# Replacements in a minibinder against a RelE/ParE family toxin

The target was a type II toxin-antitoxin system RelE/ParE family toxin from Micrococcaceae, or possibly one domain of it.

Target sequence: MADQVKRQWRWYSPRNEGQPVAKRELLDLPKHGQGALIAAMKRYSTGSERSGEVKPIEDHLMELRTQVGNDPFRLIFFRDTPVHAIALHVFYKNQKKLPRQNKKIAKDRLKTWRQAHRDDVDTRD

Starting binder sequence: MLSKEEVKKKLEKLVKDYVKSKSDDFGGFLKKIFNVIEKNAPEEDSSLLFDAIAFFFGEKAKQ

Predicted complex (target, then binder):
Amino acid sequence: MADQVKRQWRWYSPRNEGQPVAKRELLDLPKHGQGALIAAMKRYSTGSERSGEVKPIEDHLMELRTQVGNDPFRLIFFRDTPVHAIALHVFYKNQKKLPRQNKKIAKDRLKTWRQAHRDDVDTRD
Amino acid sequence: MLSKEEVKKKLEKLVKDYVKSKSDDFGGFLKKIFNVIEKNAPEEDSSLLFDAIAFFFGEKAKQ
């Protein structure tokens, strides 16, 4: 039986065309990371996230946290509305980048997303 | 102008074809799933994606 969806996911894109960059980042992960994050996204969308799976990191940013063996996979997002979650940045945490680089990427994308939704003509109306 | 049900059927066909092919290219399969949803039902992205992946695991278990 399908659980009731309480939130819909959207994927960050710097433009209104092409494949969203956050979705491409998911596709670049190893298969087990892709599966783990998709499962966590589904649990969040139905309000059934597991303990420790969702954590606030600062301001409006939140993080889906998954682990497969020794491989930590992360998705940084924010809630644009009570029913929309925007996936901003997906990554494998064991990269040799400084931890603050992933947070900066997500913060920059949040800023870009908000500007696009304030400055763009609303084509849906 | 595909309905949600028509998109779901297209996704189920993609799943069945992938399982039947016995391919190891999960990333390519997932990209095809995303492309169908994005083209036809972008506002239903998460619902259709999760249902398709659940269907995939069900079909895989039948092998």
């Amino acid at each position: 039986m399908a659980d009731q969806v309480k939130r819909q996911w959207r994927w960050y894109s710097p433009r209104n065309e092409g494949q969203p960059v956050a979705k491409r980042e998911l596709l670049d992960l190893p298969k087990h990371g892709q599966g783990a994050l998709i499962a966590a996204m589904k649990r969040y969308s139905t309000g059934s996230e597991r303990s420790g799976e969702v954590k606030p990191i600062e301001d409006h940013l939140m993080e889906l946290r998954t682990q497969v063996g020794n491989d930590p996979f992360r998705l940084i997002f924010f809630r644009d509305t009570p029913v929309h979650a925007i996936a901003l940045h997906v990554f494998y945490k064991n990269q040799k980048k400084l931890p603050r680089q992933n947070k900066k990427i997500a913060k920059d994308r949040l800023k870009t997303w908000r500007q696009a939704h304030r400055d763009d003509v609303d084509t849906r109306d | 102008m595909l309905s949600k049900e028509e998109v779901k059927k297209k996704l189920e066909k993609l799943v069945k074809d992938y399982v039947k092919s016995k391919s190891d290219d999960f990333g390519g399969f997932l990209k095809k799933i995303f492309n169908v949803i994005e083209k036809n039902a972008p506002e239903e992205d998460s619902s259709l994606l999760f249902d398709a992946i659940a269907f995939f695991f069900g079909e895989k278990a039948k092998q």

Everything said here about structure and binding comes from computational prediction, not from measurement.

## Design 1: L30M/N35D/E38H

If L30M/N35D/E38H were introduced into the binder's second helix, binding would be expected to suffer. The replacements made a hydrophobic side chain more flexible, added one negative charge and removed another. Neither the starting binder nor the variant could be placed reliably on the target, so no contact explained the decline. The starting sequence remained the working design.

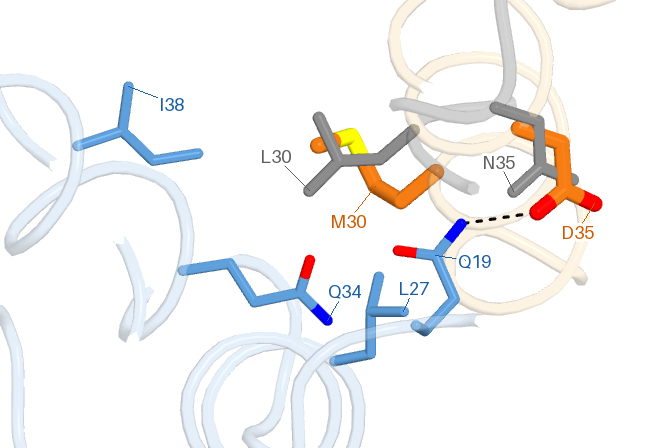
L30M and N35D are shown with target Q19, L27, Q34 and I38, with old side chains in gray, new ones in orange and target residues in blue. In every panel, a dashed line is a polar contact in that particular model; the text counts only contacts that most of the models share.

## Design 2: D45A

The binder loop replacement D45A was examined next, and predicted binding was diminished by it. Alanine removed a carboxylate just ahead of the third helix, a place where aspartate often stabilizes the first helical turn. That offered only a possible explanation, since the binding mode was uncertain both before and after. D45 was retained.

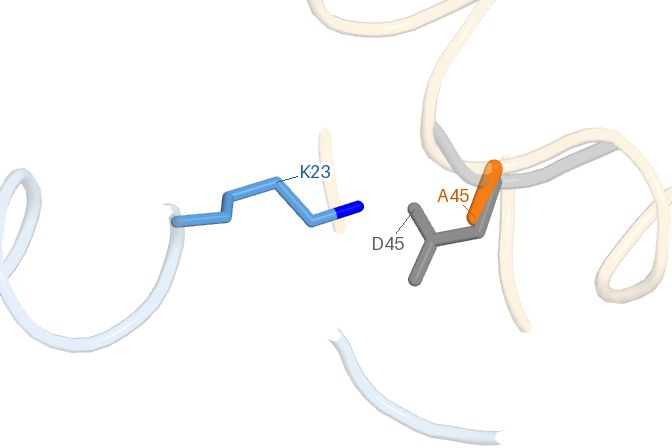
D45A is shown with target K23, with the old binder laid onto the new pose.

## Design 3: K22G

The model suggested that K22G had little effect on recognition of the target. It took a long, positively charged side chain from a binder loop and gave the backbone more freedom. The lysine had no trustworthy placement against the target, and the glycine formed no lasting contact. The working design was unchanged.

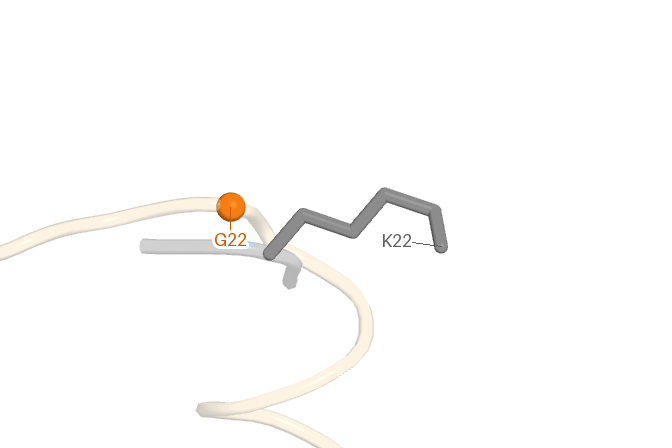
K22G is shown, with no target residue close enough to be drawn.

## Design 4: F50L

F50L, in the binder's third helix, was predicted to impair binding. Leucine preserved hydrophobic character but gave up the broad, flat face of the aromatic ring. With neither sequence docked convincingly, the loss could not be traced to a particular target residue. F50 stayed.

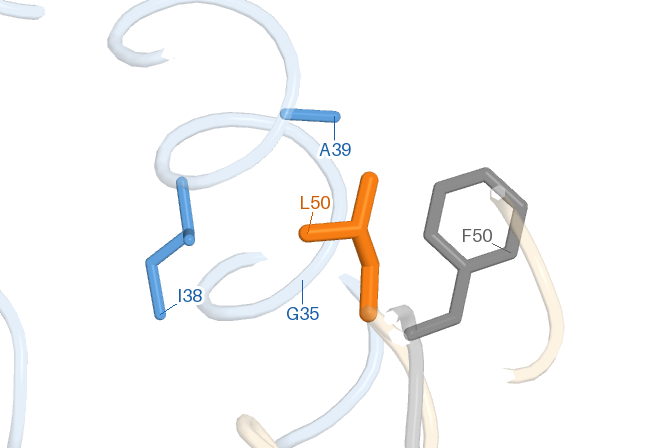
F50L is shown with target G35, I38 and A39, with the old binder laid onto the new pose.

## Design 5: F50V

Were F50V made instead, binding would be expected to be compromised as well. Valine is smaller still, and its branching near the backbone suits a helix less well. The complex again remained unresolved, but the two results together suggested that hydrophobicity alone was insufficient here, and that size or ring shape mattered. The starting sequence was kept.

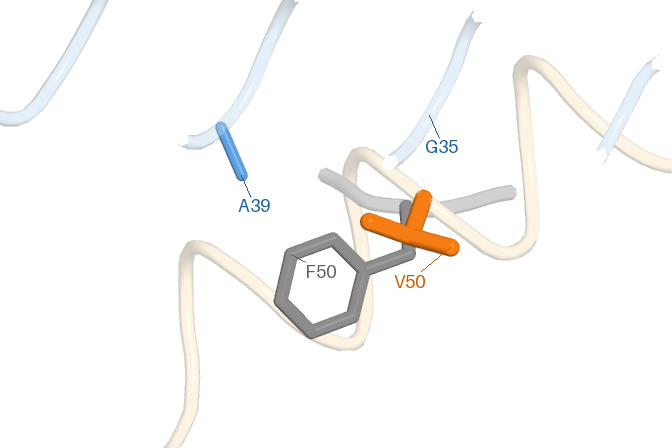
F50V is shown with target G35 and A39, with the old binder laid onto the new pose.

## Design 6: E44D/S47D/A54D

When E44D/S47D/A54D was examined, predicted binding was greatly enhanced. A binder that had lacked a definite position now had a defined interface. Its loop residue D44 lay against target Q8 and formed a salt bridge with target R10. In its third helix, D47 paired with target K6 and D54 with target K42.

E44D only shortened an acidic side chain, whereas the other replacements added negative charge. Complementarity with the basic target surface was a plausible reason for the gain, although no single aspartate could be credited. This variant became the working design.

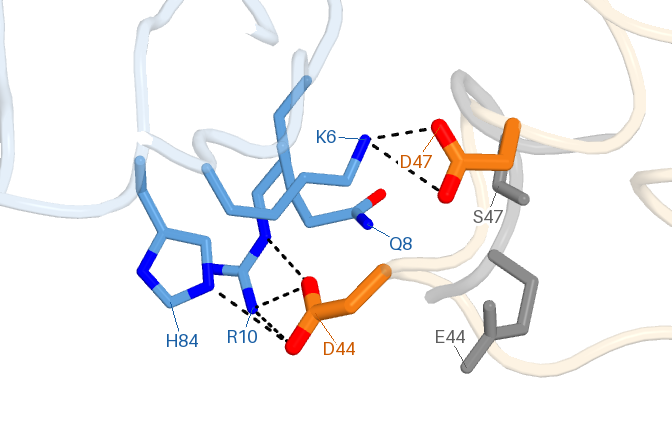
E44D and S47D are shown with target K6, Q8, R10 and H84.

## Design 7: N35Y

According to the model, N35Y left recognition of the target essentially unchanged. Neither the asparagine nor the much larger tyrosine engaged the target consistently from this position in the binder's second helix. The added aromatic surface apparently found no partner, and N35 was retained.

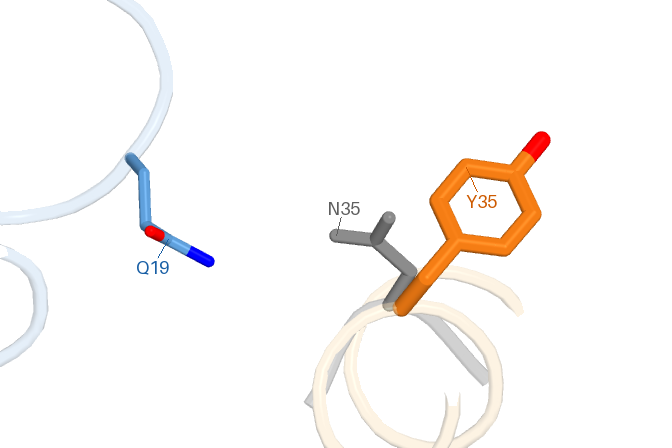
N35Y is shown with target Q19.

## Design 8: G27S

G27S was predicted to improve binding. The glycine, in the binder's second helix, had only grazed target L27 and Q34, whereas serine formed a hydrogen bond with Q34. A small hydroxyl-bearing side chain seemed well suited to the spot, reaching a polar partner while demanding little room. S27 was carried into the working design.

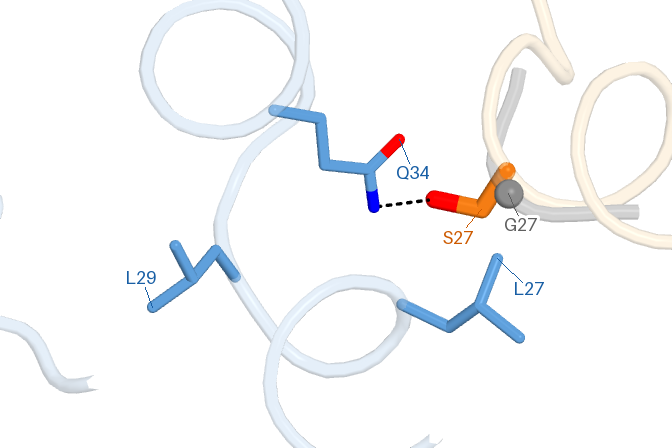
G27S is shown with target L27, L29 and Q34.

## Design 9: F34W/D44Y/S46W

If F34W/D44Y/S46W were introduced, binding would be expected to be severely compromised. In the working design, binder F34 rested against target W11, K23, L26 and L27, and binder D44 now formed its salt bridge with target K23. Binder S46 hydrogen-bonded to target Q8 through both backbone and side chain. It also lay against target W9 and hydrogen-bonded to that residue's backbone.

With the larger aromatic residues, the model no longer found a dependable binding mode. Crowding, loss of the charge pair and disruption of the serine's hydrogen bonds were all possible causes that this design could not separate. None of the replacements was kept.

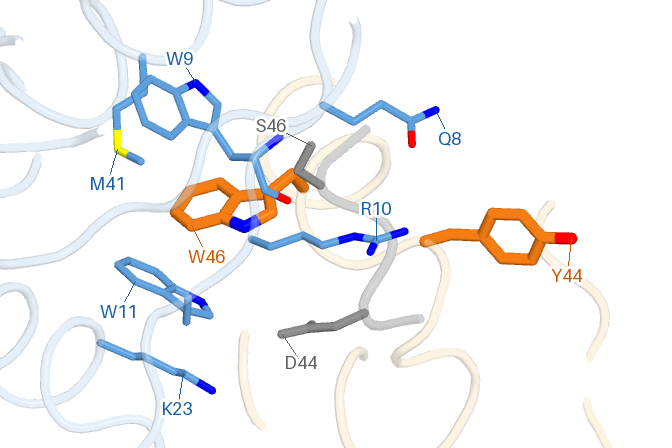
S46W and D44Y are shown with target Q8, W9, R10, W11, K23 and M41.

## Design 10: L30V

L30V was examined in the binder's second helix, and predicted binding was enhanced by it. Leucine had contacted target L27, Q34 and I38, while valine retained only the contact with L27. Nearby, binder S27 gained a hydrogen bond to the backbone of target L27.

The shorter hydrophobic side chain may have let the helix settle into a position that favored this bond. A residue could thus touch less of the target and still serve the modelled interface better. V30 joined the working design.

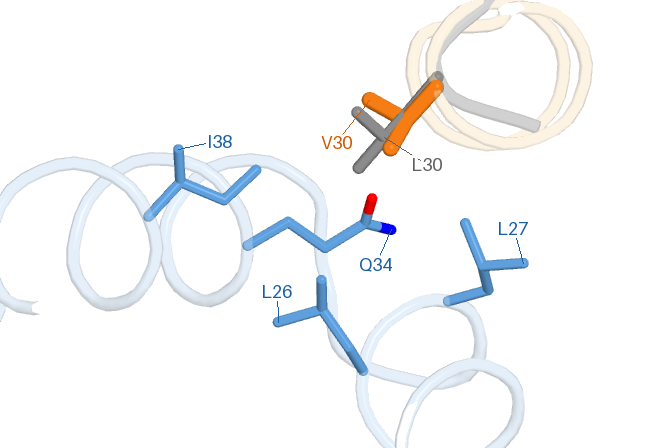
L30V is shown with target L26, L27, Q34 and I38.

## Design 11: D45F

The model suggested that D45F strongly hindered recognition of the target. Binder D45 had merely brushed target Q8, yet with phenylalanine the binder lost its well-defined placement. So slight a contact did not explain the result. Because alanine had also been unfavorable in the starting sequence, the aspartate may have contributed through its charge or by shaping the loop ahead of binder S46. It was retained.

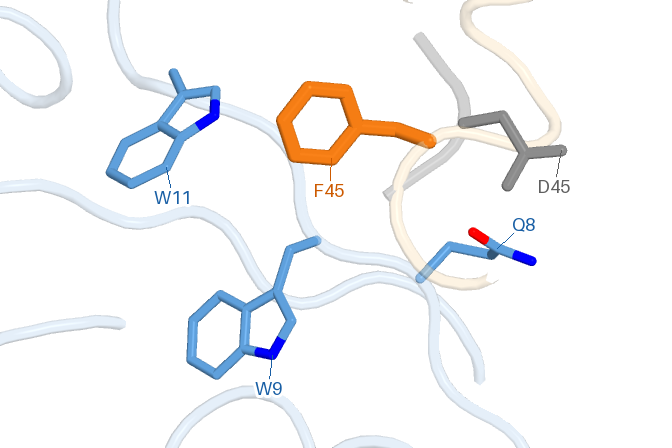
D45F is shown with target Q8, W9 and W11.

## Design 12: F56Y

F56Y made no appreciable difference to predicted binding. The phenylalanine, in the binder's third helix, had no persistent contact with the target, and tyrosine's hydroxyl group allowed a hydrogen bond to target K31. Such a bond to a flexible lysine may have offered little over the bonds both groups could make with water. The working design kept F56.

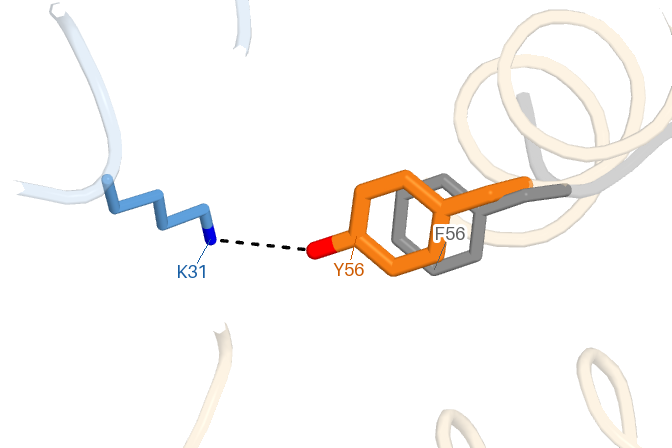
F56Y is shown with target K31.

## Design 13: F26A

Were F26A made, binding would be expected to weaken greatly. The ring of F26, in the binder's second helix, had lain against target K31 and Q34. Although polar at their tips, lysine and glutamine have hydrocarbon stems that an aromatic ring can cover. Alanine offered almost none of this surface, which may explain why the variant had no reliable position on the target. F26 stayed.

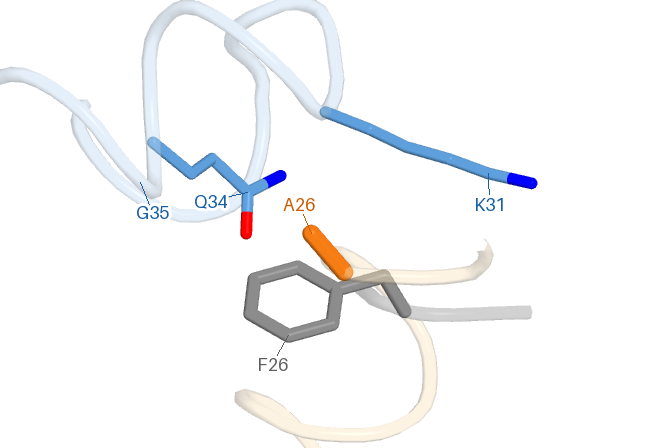
F26A is shown with target K31, Q34 and G35.

## Design 14: F50H

Binder position 50 was examined again with F50H, and predicted binding was sharply diminished. In the working design, F50 nestled against target W9, I38, M41 and K42, a largely hydrophobic patch. The histidine variant adopted a different binding mode, in which H50 made only a glancing contact with target R50.

Histidine kept a ring, but a smaller and more polar one. Together with the leucine and valine results in the starting sequence, this suggested a need for a side chain both large and nonpolar. F50 was retained.

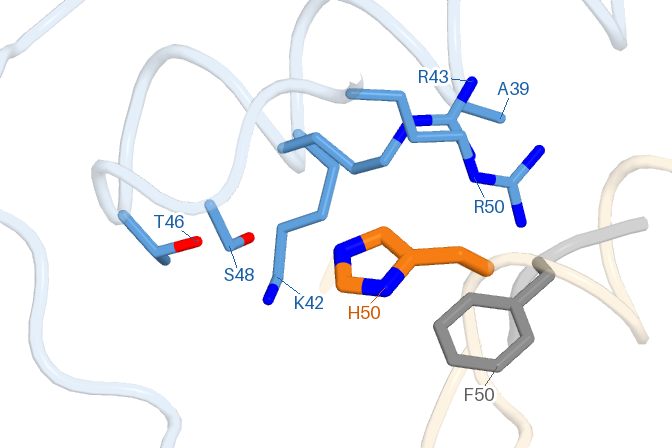
F50H is shown with target A39, K42, R43, T46, S48 and R50, with the old binder laid onto the new pose.

## Design 15: F34E

The model indicated that F34E greatly hindered recognition of the target. Binder F34 had covered target W11, K23, L26 and L27, and without it no convincing complex emerged. Although glutamate might in principle have paired with K23, it would have put a charge against a tryptophan and two leucines. This site apparently called for nonpolar packing despite its lysine. The working design kept F34.

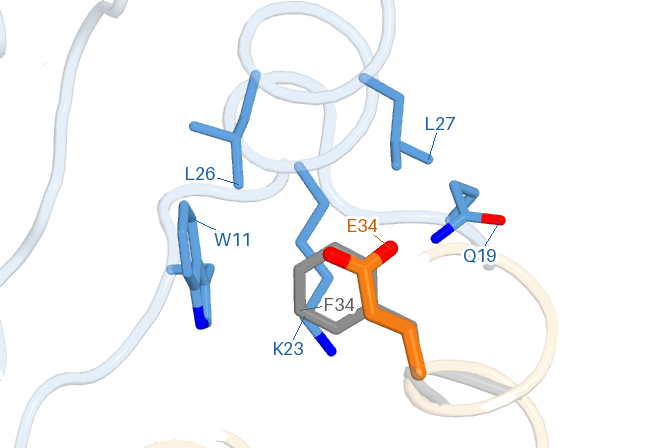
F34E is shown with target W11, Q19, K23, L26 and L27, with the variant laid onto the earlier design's pose.

## Design 16: K31E/V36A/E38Y

K31E/V36A/E38Y was predicted to impair binding severely. All three positions lay in the binder's second helix, where K31 had rested on target L27, E38 had formed a salt bridge with target K23, and V36 had made no regular contact with the target. The variant could not be positioned with any certainty.

Tyrosine could not replace the salt bridge, glutamate offered a shorter hydrocarbon stem than lysine, and alanine may have loosened the binder's own packing. Any of these could have contributed, and all three replacements were discarded.

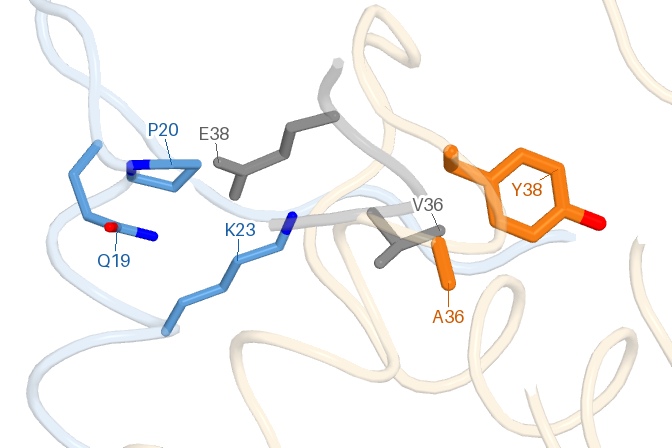
E38Y and V36A are shown with target Q19, P20 and K23, with the variant laid onto the earlier design's pose.

## Design 17: F26S

If F26S were made, binding would be expected to suffer. Where phenylalanine had covered target K31 and Q34, serine only skimmed K31. Binder V30 gained contact with target I38 and binder D47 a hydrogen bond to target Q8, but binder S27 lost its bond to the backbone of target L27.

The new contacts apparently did not compensate. Like the alanine result, this pointed to a need for the ring's packing surface, though the contacts did not reveal why serine cost less than alanine. F26 was retained.

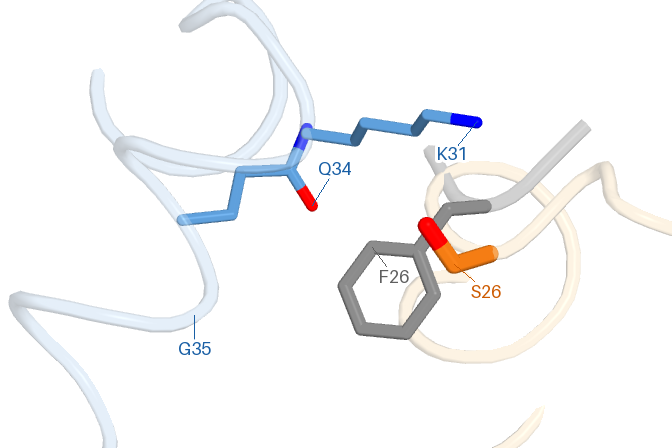
F26S is shown with target K31, Q34 and G35.

## Design 18: V30Q

When V30Q was examined, predicted binding was greatly diminished. Binder V30 had sat against target L27, whereas the glutamine variant had no dependable docking arrangement. Glutamine was longer and brought a polar amide to a hydrophobic contact. Given that valine had also outperformed leucine, the position seemed to favor a compact, nonpolar side chain. V30 stayed.

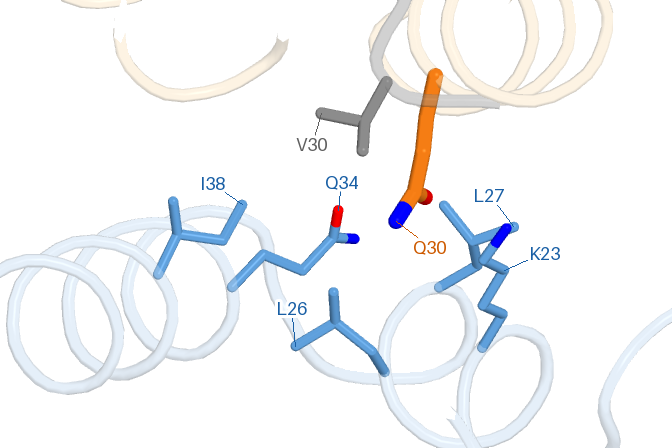
V30Q is shown with target K23, L26, L27, Q34 and I38, with the variant laid onto the earlier design's pose.

## Design 19: F26Q/V30L/S46N

The model suggested that F26Q/V30L/S46N strongly hindered recognition of the target. The replacements removed the binder's ring from target K31 and Q34, restored the longer leucine beside target L27, and enlarged the residue that had hydrogen-bonded to target Q8 and W9. The binding mode became uncertain.

Losing F26 had already been unfavorable, and leucine had been inferior to valine at position 30, so the decline could not be assigned to S46N. The working design was unchanged.

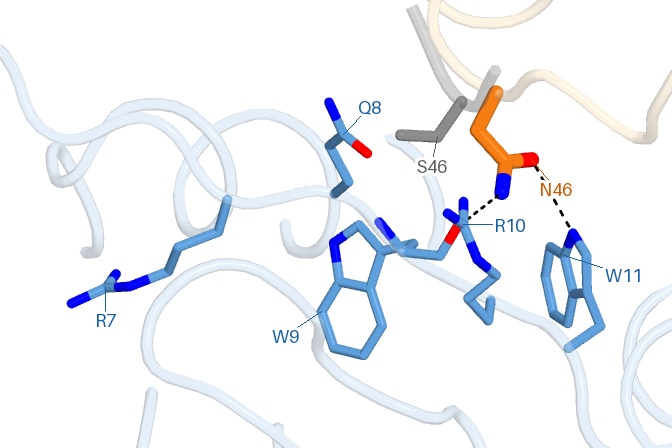
S46N is shown with target R7, Q8, W9, R10 and W11.

## The final design

The best design overall was design 10, which carried G27S/L30V/E44D/S47D/A54D. Its predicted binding was far better than that of the starting sequence, and its interface was modelled with confidence.

Final binder sequence: MLSKEEVKKKLEKLVKDYVKSKSDDFSGFVKKIFNVIEKNAPEDDSDLLFDAIDFFFGEKAKQ

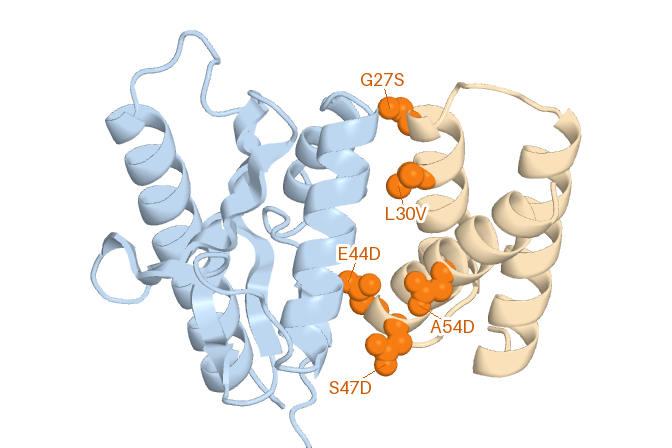
The whole final complex is shown with the target in pale blue, the binder in pale orange and the side chains that differ from the start as orange spheres.

## What the predictions favored for this target

The predictions favored an interface built on the binder's second and third helices and anchored by phenylalanines. Binder F26 covered target K31 and Q34, binder F34 covered target W11, K23, L26 and L27, and binder F50 covered target W9, I38, M41 and K42. Every smaller or more polar residue tried alone at these positions was unfavorable.

Between the anchors, small side chains were preferred. Binder S27 hydrogen-bonded to target Q34 and the backbone of target L27, while the compact V30, along with binder K31, rested against that same leucine. Binder S46 hydrogen-bonded to the target strand at Q8 and W9, although its replacements were tested only in combination.

Acidic residues complemented the surrounding lysines, with binder E38 pairing with target K23, binder D47 with target K6 and binder D54 with target K42. The last two arrived together with D44, which had no persistent contact in the final model, so their separate contributions remained unknown. Binder D45 was worth preserving despite its slight contact, whereas the replacements tried alone at binder positions 22, 35 and 56 offered little.

The predictions therefore argued against shrinking the aromatic anchors, putting polar or charged groups on their hydrophobic patches, lengthening residue 30 or replacing D45. They favored large nonpolar rings on those patches, small residues where the partners came close, and carboxylates within reach of the target's lysines.